# A helical minibinder on the surface of PemK

The starting design is a helical minibinder of 94 residues, lying across the growth inhibitor PemK from an unclassified Bacteroidota. Every structure and binding outcome we discuss comes from computation, not measurement.

Target sequence: MTISRGDIVEVNFLLPNGDFKPHPVIVLSDTLIQEIDNCFICTMITSKEIDDEASFHLTDNMFSKPPKKKCQVRCQLLTFVPEKQMIRKISSLKKTYVDKIALKVFQTCLSDISDNE

Starting binder: MSVSEKIKELIREYIEKGKIDVSLLEKVIEHFDPKKDIQDAVKLILLIIELKDREVKKELYKKLKEKAENARIDKGNAFQFVNPKQFAEFAVSN

Predicted starting complex, target first:
């Protein structure tokens, strides 16, 4: 399955107790990383009502297929995911909003609250 | 200037001017120690993704990957350097 930047995918996360839990993420990497390593870079999507400097709140007009619940991107929760852990494509975001999310991810990289001392 | 400070400079330049200094990025990757600066590896990959020249992007990504593999950072993918426990704990608490 080919994963593109801006895709919203359900990923099967391995929990500490050995169980898997499906969870949605937004893909930030391009196809080059997928071609080389069979993985992608993503950040968490949640329906939790959190509002902090890492929140990118999503509205229905940003999606190809809007969700039933309001949700946000957690711009600080970045990870690498192997392709084999992907379950399915759920939706996608319009390119302009993906670019804004990426910019906010870069901004959170500068806003390092836990700076090394 | 430390590796972490150089990475922040690259990010700031990209945010402000939409440009990435490829020469500086290459030097940072060459001096990068993934055992010491694991969170910085994520930032370097994000910068690499934003490069326009696919061949330069490919070359730098492979170089960074080789450093991560030589450091033997855990059992997962060589670039599994964001705290997977923190990510999984967030997913559980939903």
């Amino acid at each position: 399955m080919t994963i593109s930047r801006g895709d919203i995918v359900e990923v099967n996360f391995l929990l500490p107790n050995g169980d898997f839990k499906p969870h949605p993420v937004i893909v930030l990497s391009d196809t080059l990383i997928q071609e080389i390593d069979n993985c992608f870079i993503c950040t968490m999507i949640t329906s939790k009502e959190i509002d902090d400097e890492a929140s990118f709140h999503l509205t229905d007009n940003m999606f190809s297929k809007p969700p039933k619940k309001k949700c946000q991107v957690r711009c600080q929760l970045l990870t690498f995911v192997p392709e084999k852990q992907m379950i399915r494509k759920i939706s996608s975001l319009k390119k302009t909003y993906v670019d804004k999310i990426a910019l906010k991810v870069f901004q959170t990289c500068l806003s390092d609250i836990s700076d090394n001392e | 200037m430390s590796v972490s400070e150089k990475i922040k400079e690259l990010i700031r330049e990209y945010i402000e001017k939409g440009k990435i200094d490829v020469s500086l990025l290459e030097k940072v990757i060459e001096h990068f120690d993934p055992k010491k600066d694991i969170q910085d590896a994520v930032k370097l990959i994000l910068l690499i993704i934003e490069l326009k020249d696919r061949e330069v992007k490919k070359e730098l990504y492979k170089k960074l990957k080789e450093k991560a593999e030589n450091a033997r950072i855990d059992k997962g993918n060589a670039f599994q350097f964001v705290n997977p426990k923190q990510f999984a704990e967030f997913a559980v608490s939903n």

The binder's helices 1 and 3 gather around the target's Phe106, with Leu78 and Leu110 close by. Helix 4 follows the target's Leu32, Ile33 and Ile36, forming salt bridges with nearby acids. Helix 5 meets the target's Leu78 and Phe80, and helix 6 reaches its Met44. This design is the current lead as we begin.

## Around the rim

Round 1 makes K65H and F87M, and predicted binding stays about level. His65 replaces a salt bridge to the target's Asp37 with a hydrogen bond and touches its Ile36. Met87 settles against the target's Phe13 and Leu77, where phenylalanine only grazed Leu77. These exchanges may cancel, and the lead stays.

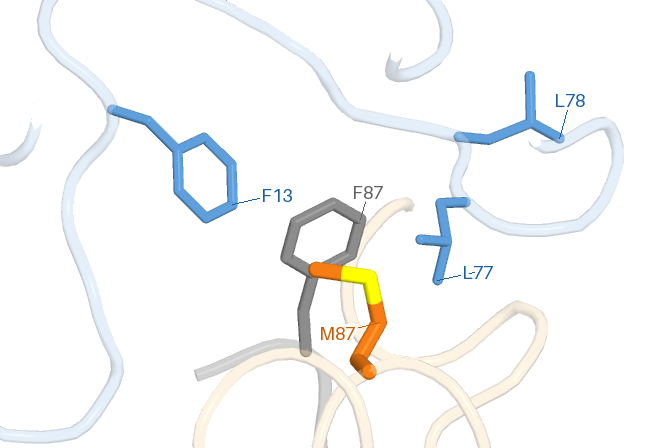
F87M by the target's Phe13, Leu77 and Leu78, with the old side chain gray, the new one orange and target residues blue. Here and below, any dashes link polar atoms that lie close in one sampled model; the text counts only contacts that most of the models share.

Next come I15M and R54Q, a large predicted loss. Met15 keeps most of isoleucine's contacts but leaves the target's Leu103. Neutral Gln54 gives up a salt bridge to the target's Glu35 and scarcely reaches Leu32. Either could be responsible.

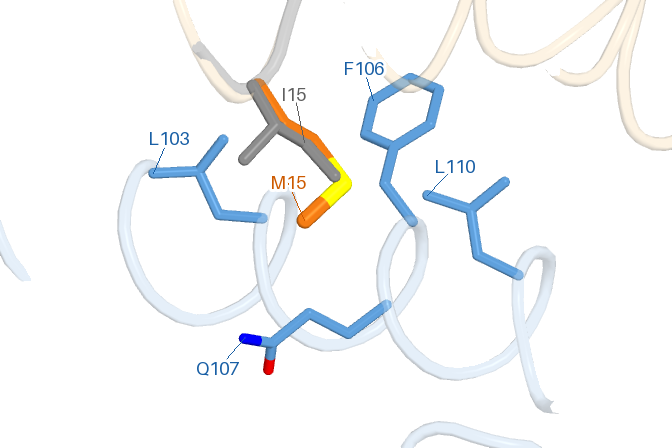
I15M among the target's Leu103, Phe106, Gln107 and Leu110.

In round 3, A91G and N94Q are predicted to be harmless. The pose shifts, and the binder's tail loses both a backbone hydrogen bond to the target's Lys21 and its contact with His23. Apparently these count for little, but we keep the lead.

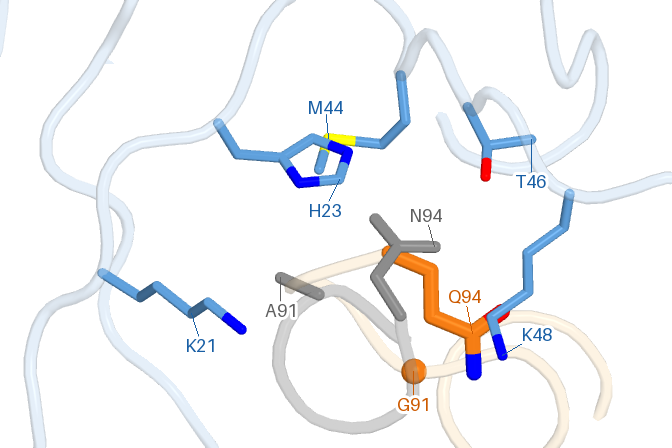
A91G and N94Q near the target's Lys21 and His23.

Pairing A91G with V92A again leaves the prediction roughly unchanged. Gly91 merely brushes the target's Leu15, and neither valine nor alanine at 92 makes steady contact. This end of helix 6 seems tolerant of smaller residues.

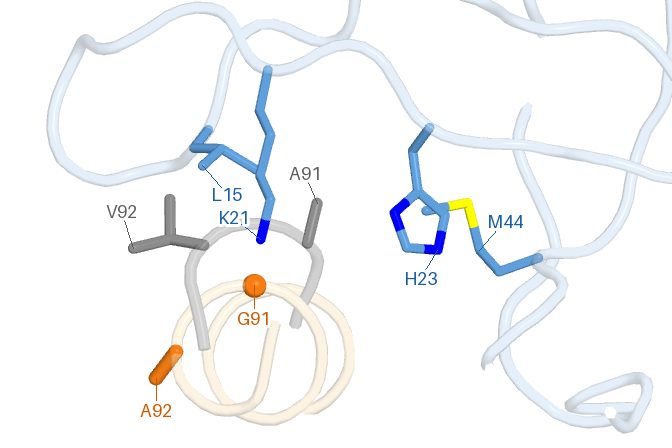
A91G and V92A near the target's Leu15, Lys21 and His23.

With K43A and K57R, in round 5, the modelled interface deteriorates. The pose moves, and Ala43 touches the target's Leu110 instead of Cys109. Arg57 preserves the salt bridge to the target's Asp30 but no longer lies against Leu32, so keeping the charge may not be enough.

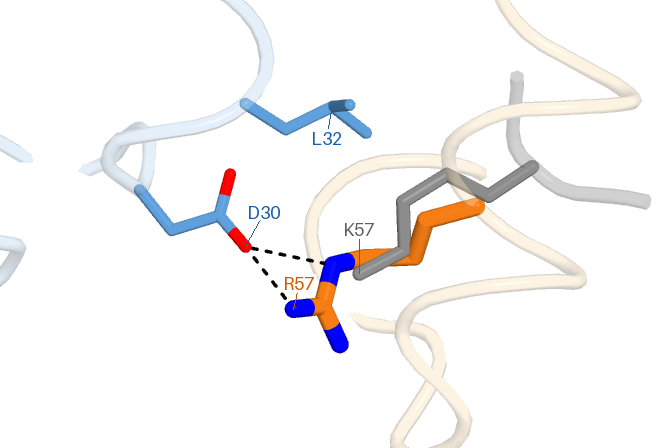
K57R beside the target's Asp30 and Leu32.

Round 6, K58V with V82Y, is disfavored by the calculation. Val58 still meets the target's Leu32. Tyr82 leaves the target's Leu78 for Cys109 and Leu110, hydrogen bonding to the Cys109 backbone, while the binder's Lys8 and Lys43 lose their contacts there. The bulky ring may be displacing its neighbors.

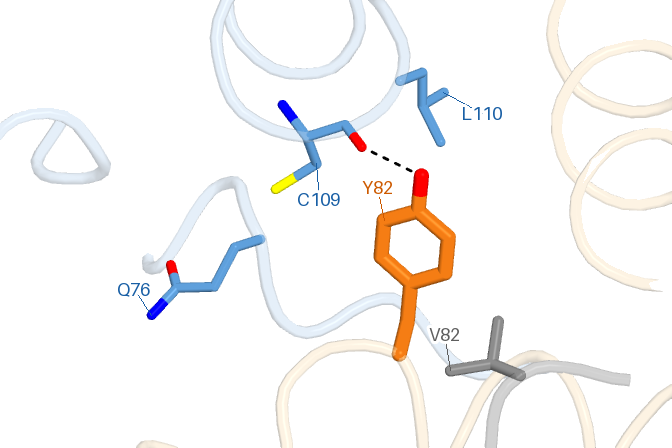
V82Y near the target's Gln76, Cys109 and Leu110.

## Helix 3 and its surroundings

Round 7 introduces L46F and K65L, and the design is predicted to bind better. Leu46 touched the target's Leu78 and Phe106; in a shifted pose, Phe46 adds Ile41 and Val105. Leu65 stays against the target's Asp37 without the salt bridge. Fuller hydrophobic packing is a plausible reason, though we cannot separate the mutations. Both enter the current lead.

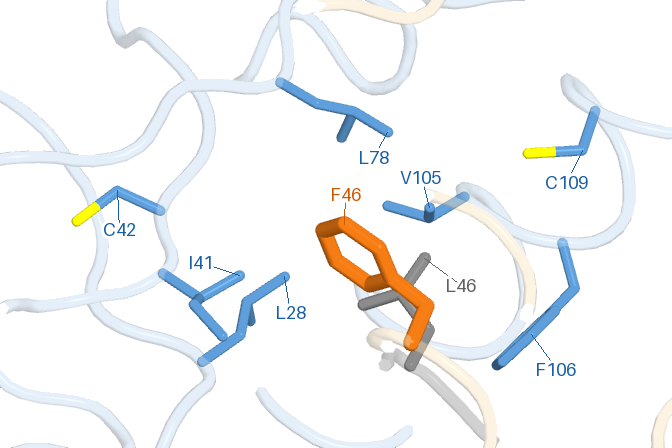
L46F among the target's Ile41, Leu78, Val105 and Phe106.

Then F46L with F90H brings no clear predicted change. The pose shifts and Leu46 lets go of the target's Ile41. His90 trades the target's His23 for Ile50 and Arg74. Either leucine is adequate or histidine compensates, so be wary of crediting the earlier gain to Phe46 alone. The lead stands.

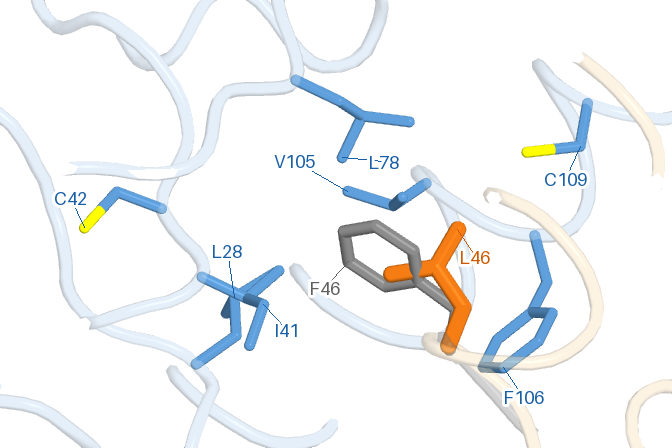
F46L facing the target's Ile41, Leu78, Val105 and Phe106.

F46I and F81Y, in round 9, are predicted to be harmful. Ile46 retains the target's Leu78 and Phe106 but misses Ile41 and Val105. Isoleucine branches close to the backbone and may fit less well than leucine or phenylalanine. Position 81 has no steady target contact before or after, though it could affect the binder's fold.

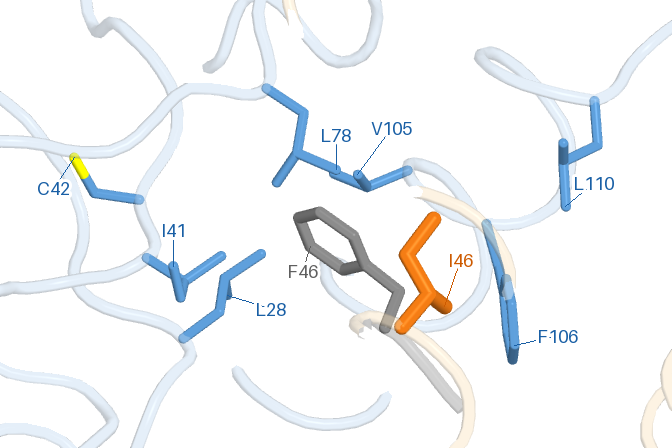
F46I amid the target's Ile41, Leu78, Val105 and Phe106.

For L47M and K58E, the calculation is indifferent, and we adopt neither. Met47 takes over leucine's contact with the target's Phe106. Glu58 keeps the target's Leu32 and drops Ile36. Reversing the charge is tolerated, perhaps because this side chain contributes mainly through its carbon stem.

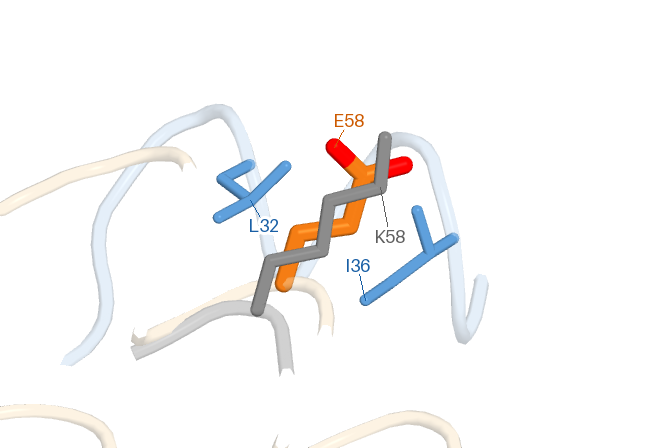
K58E alongside the target's Leu32 and Ile36.

Round 11 combines E50K and F90L, and the design is predicted to bind far worse. No reliable pose emerges, so we have only the old contacts. Glu50 paired with the target's Arg5, which a lysine would be expected to repel. But Phe90 also lay against the target's His23, Met44 and Leu77, and its replacement may share the blame.

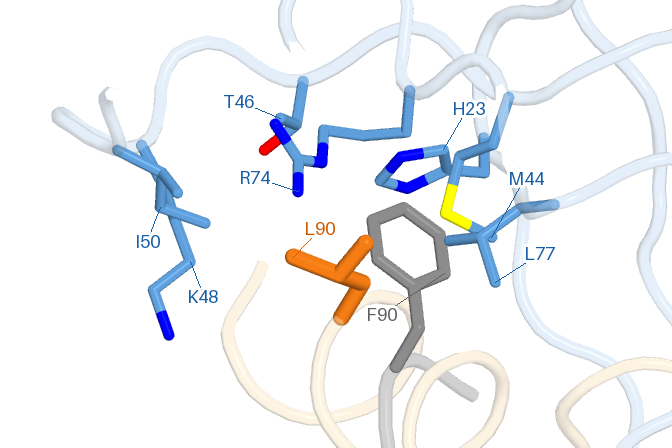
F90L with the target's His23, Met44 and Leu77.

## From helices 5 and 6 across to Phe106

In round 12, with D37S and G76Q, the modelled interface improves. The binder's position 37 makes no steady target contact either way. Nor did Gly76, but the binder's new Gln76 lies against the target's Leu14 and Pro82 and hydrogen bonds to its Phe80 backbone. The binder's Gln80 and Gln86 also gain hydrogen bonds to the backbone of target residues Leu14 and Leu78, respectively. Glutamine's reach and amide group make G76Q the likelier cause, and both mutations join the current lead.

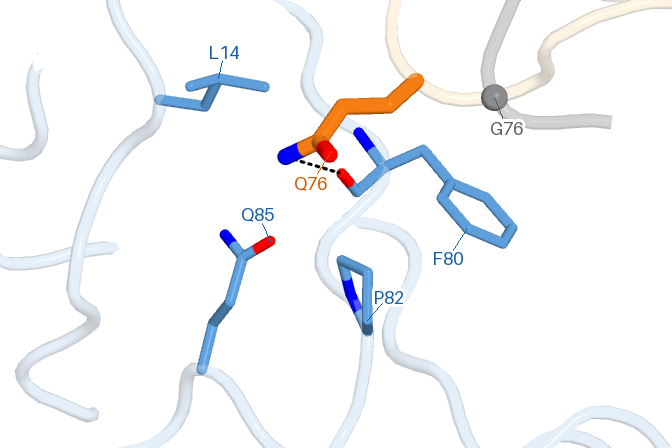
G76Q beside the target's Leu14, Phe80 and Pro82.

K57R together with K75M gives a large predicted loss. Once more, Arg57 keeps the target's Asp30 but loses Leu32. Met75 still touches the target's Phe80 but cannot pair with Asp37 as lysine did. The backbone hydrogen bonds made by the binder's Gln76 and Gln86 disappear too.

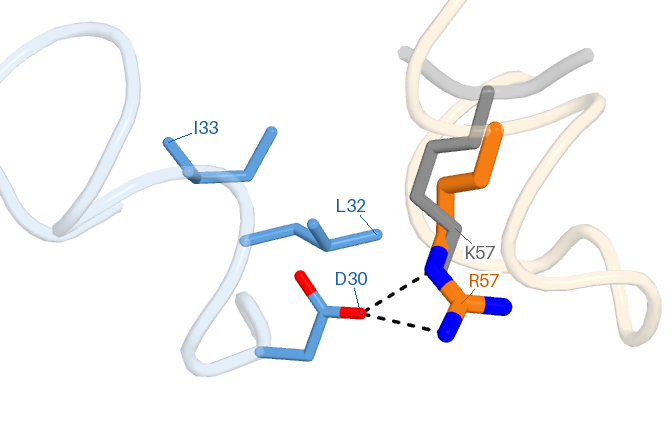
K57R near the target's Asp30, Leu32 and Ile33.

The calculation disfavors F46Y and K85R in round 14. Tyr46 hydrogen bonds to the target's Ala102 backbone and reaches Leu28, but leaves Ile41 and Leu110 as the pose shifts. Arg85 loses lysine's salt bridge to the target's Glu53. A hydroxyl may sit awkwardly in this hydrophobic site, or the missing bridge may matter more.

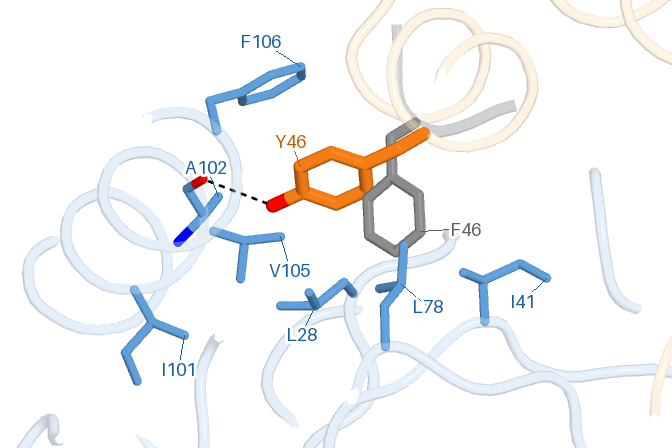
F46Y among the target's Ile41, Ala102, Val105 and Phe106.

Round 15 makes K75M and Q86V, a predicted loss. Met75 again forfeits the bridge to the target's Asp37. Gln86 spanned the target's Gln76, Leu77 and Leu78, bonding to the Leu78 backbone; short, nonpolar Val86 retains only Leu77. As in round 13, the binder's Gln76 loses its backbone bond, hinting that Lys75 helps position it.

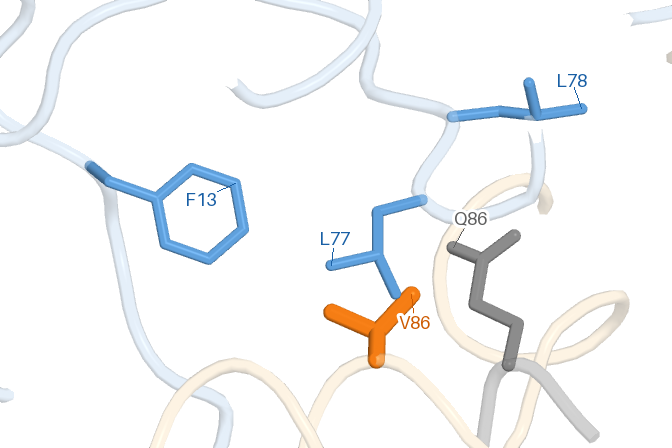
Q86V by the target's Phe13, Leu77 and Leu78.

With I11V and E50D, the design is predicted to bind worse. Each mutation removes one carbon. Val11 keeps the target's Phe106 but falls short of Leu110, while Asp50 leaves Phe106 and hardly reaches Arg5. Length appears to matter even when the chemistry is conserved.

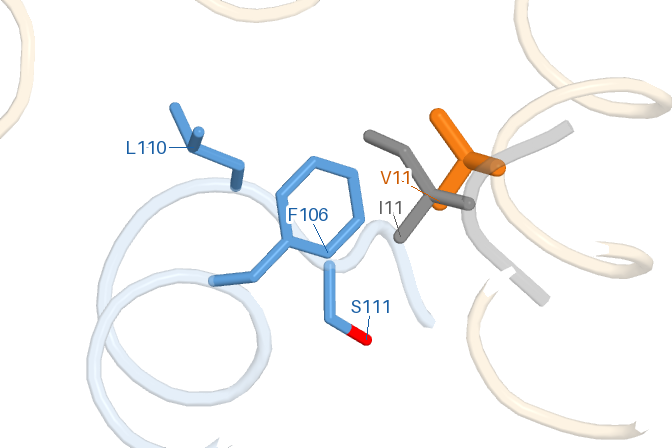
I11V near the target's Phe106, Leu110 and Ser111.

## The interface as a whole

The best design is the lead from round 12, carrying D37S, L46F, K65L and G76Q. It is predicted to bind far better than the start, with a confidently modelled interface.

Final binder: MSVSEKIKELIREYIEKGKIDVSLLEKVIEHFDPKKSIQDAVKLIFLIIELKDREVKKELYKKLLEKAENARIDKQNAFQFVNPKQFAEFAVSN

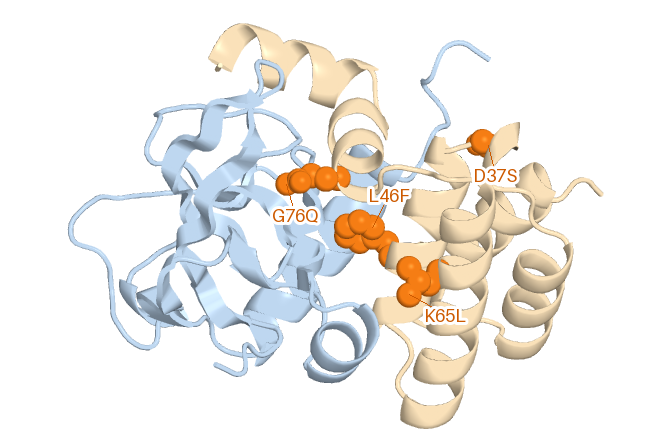
The final complex, with the target pale blue, the binder pale orange and mutated side chains as orange spheres.

So what does PemK want? Since mutations came in pairs, each preference is an inference. The predictions favor hydrophobic cover over the target's Phe106 and its neighbors: isoleucine at binder positions 11 and 15, phenylalanine or perhaps leucine at 46, and leucine or methionine at 47. The binder's Ile49, Tyr61 and Phe79, never varied, extend that cover to the target's Ile33, Ile36, Ile41 and Phe80.

Around this core, they favor charges with enough reach: the binder's Glu50 for Arg5, Lys57 for Asp30, Lys75 for Asp37 and Lys85 for Glu53. Glutamines at binder positions 76 and 86 suit the target's accessible backbone, while position 65 and the tail look forgiving.

The predictions argue against shortening 11 or 50, reversing the charge at 50, isoleucine or tyrosine at 46, and tyrosine at 82. Be cautious, too, with methionine at 15 or 75, glutamine at 54, valine at 86, and arginine at 57 or 85, where even a conservative swap accompanies a predicted loss.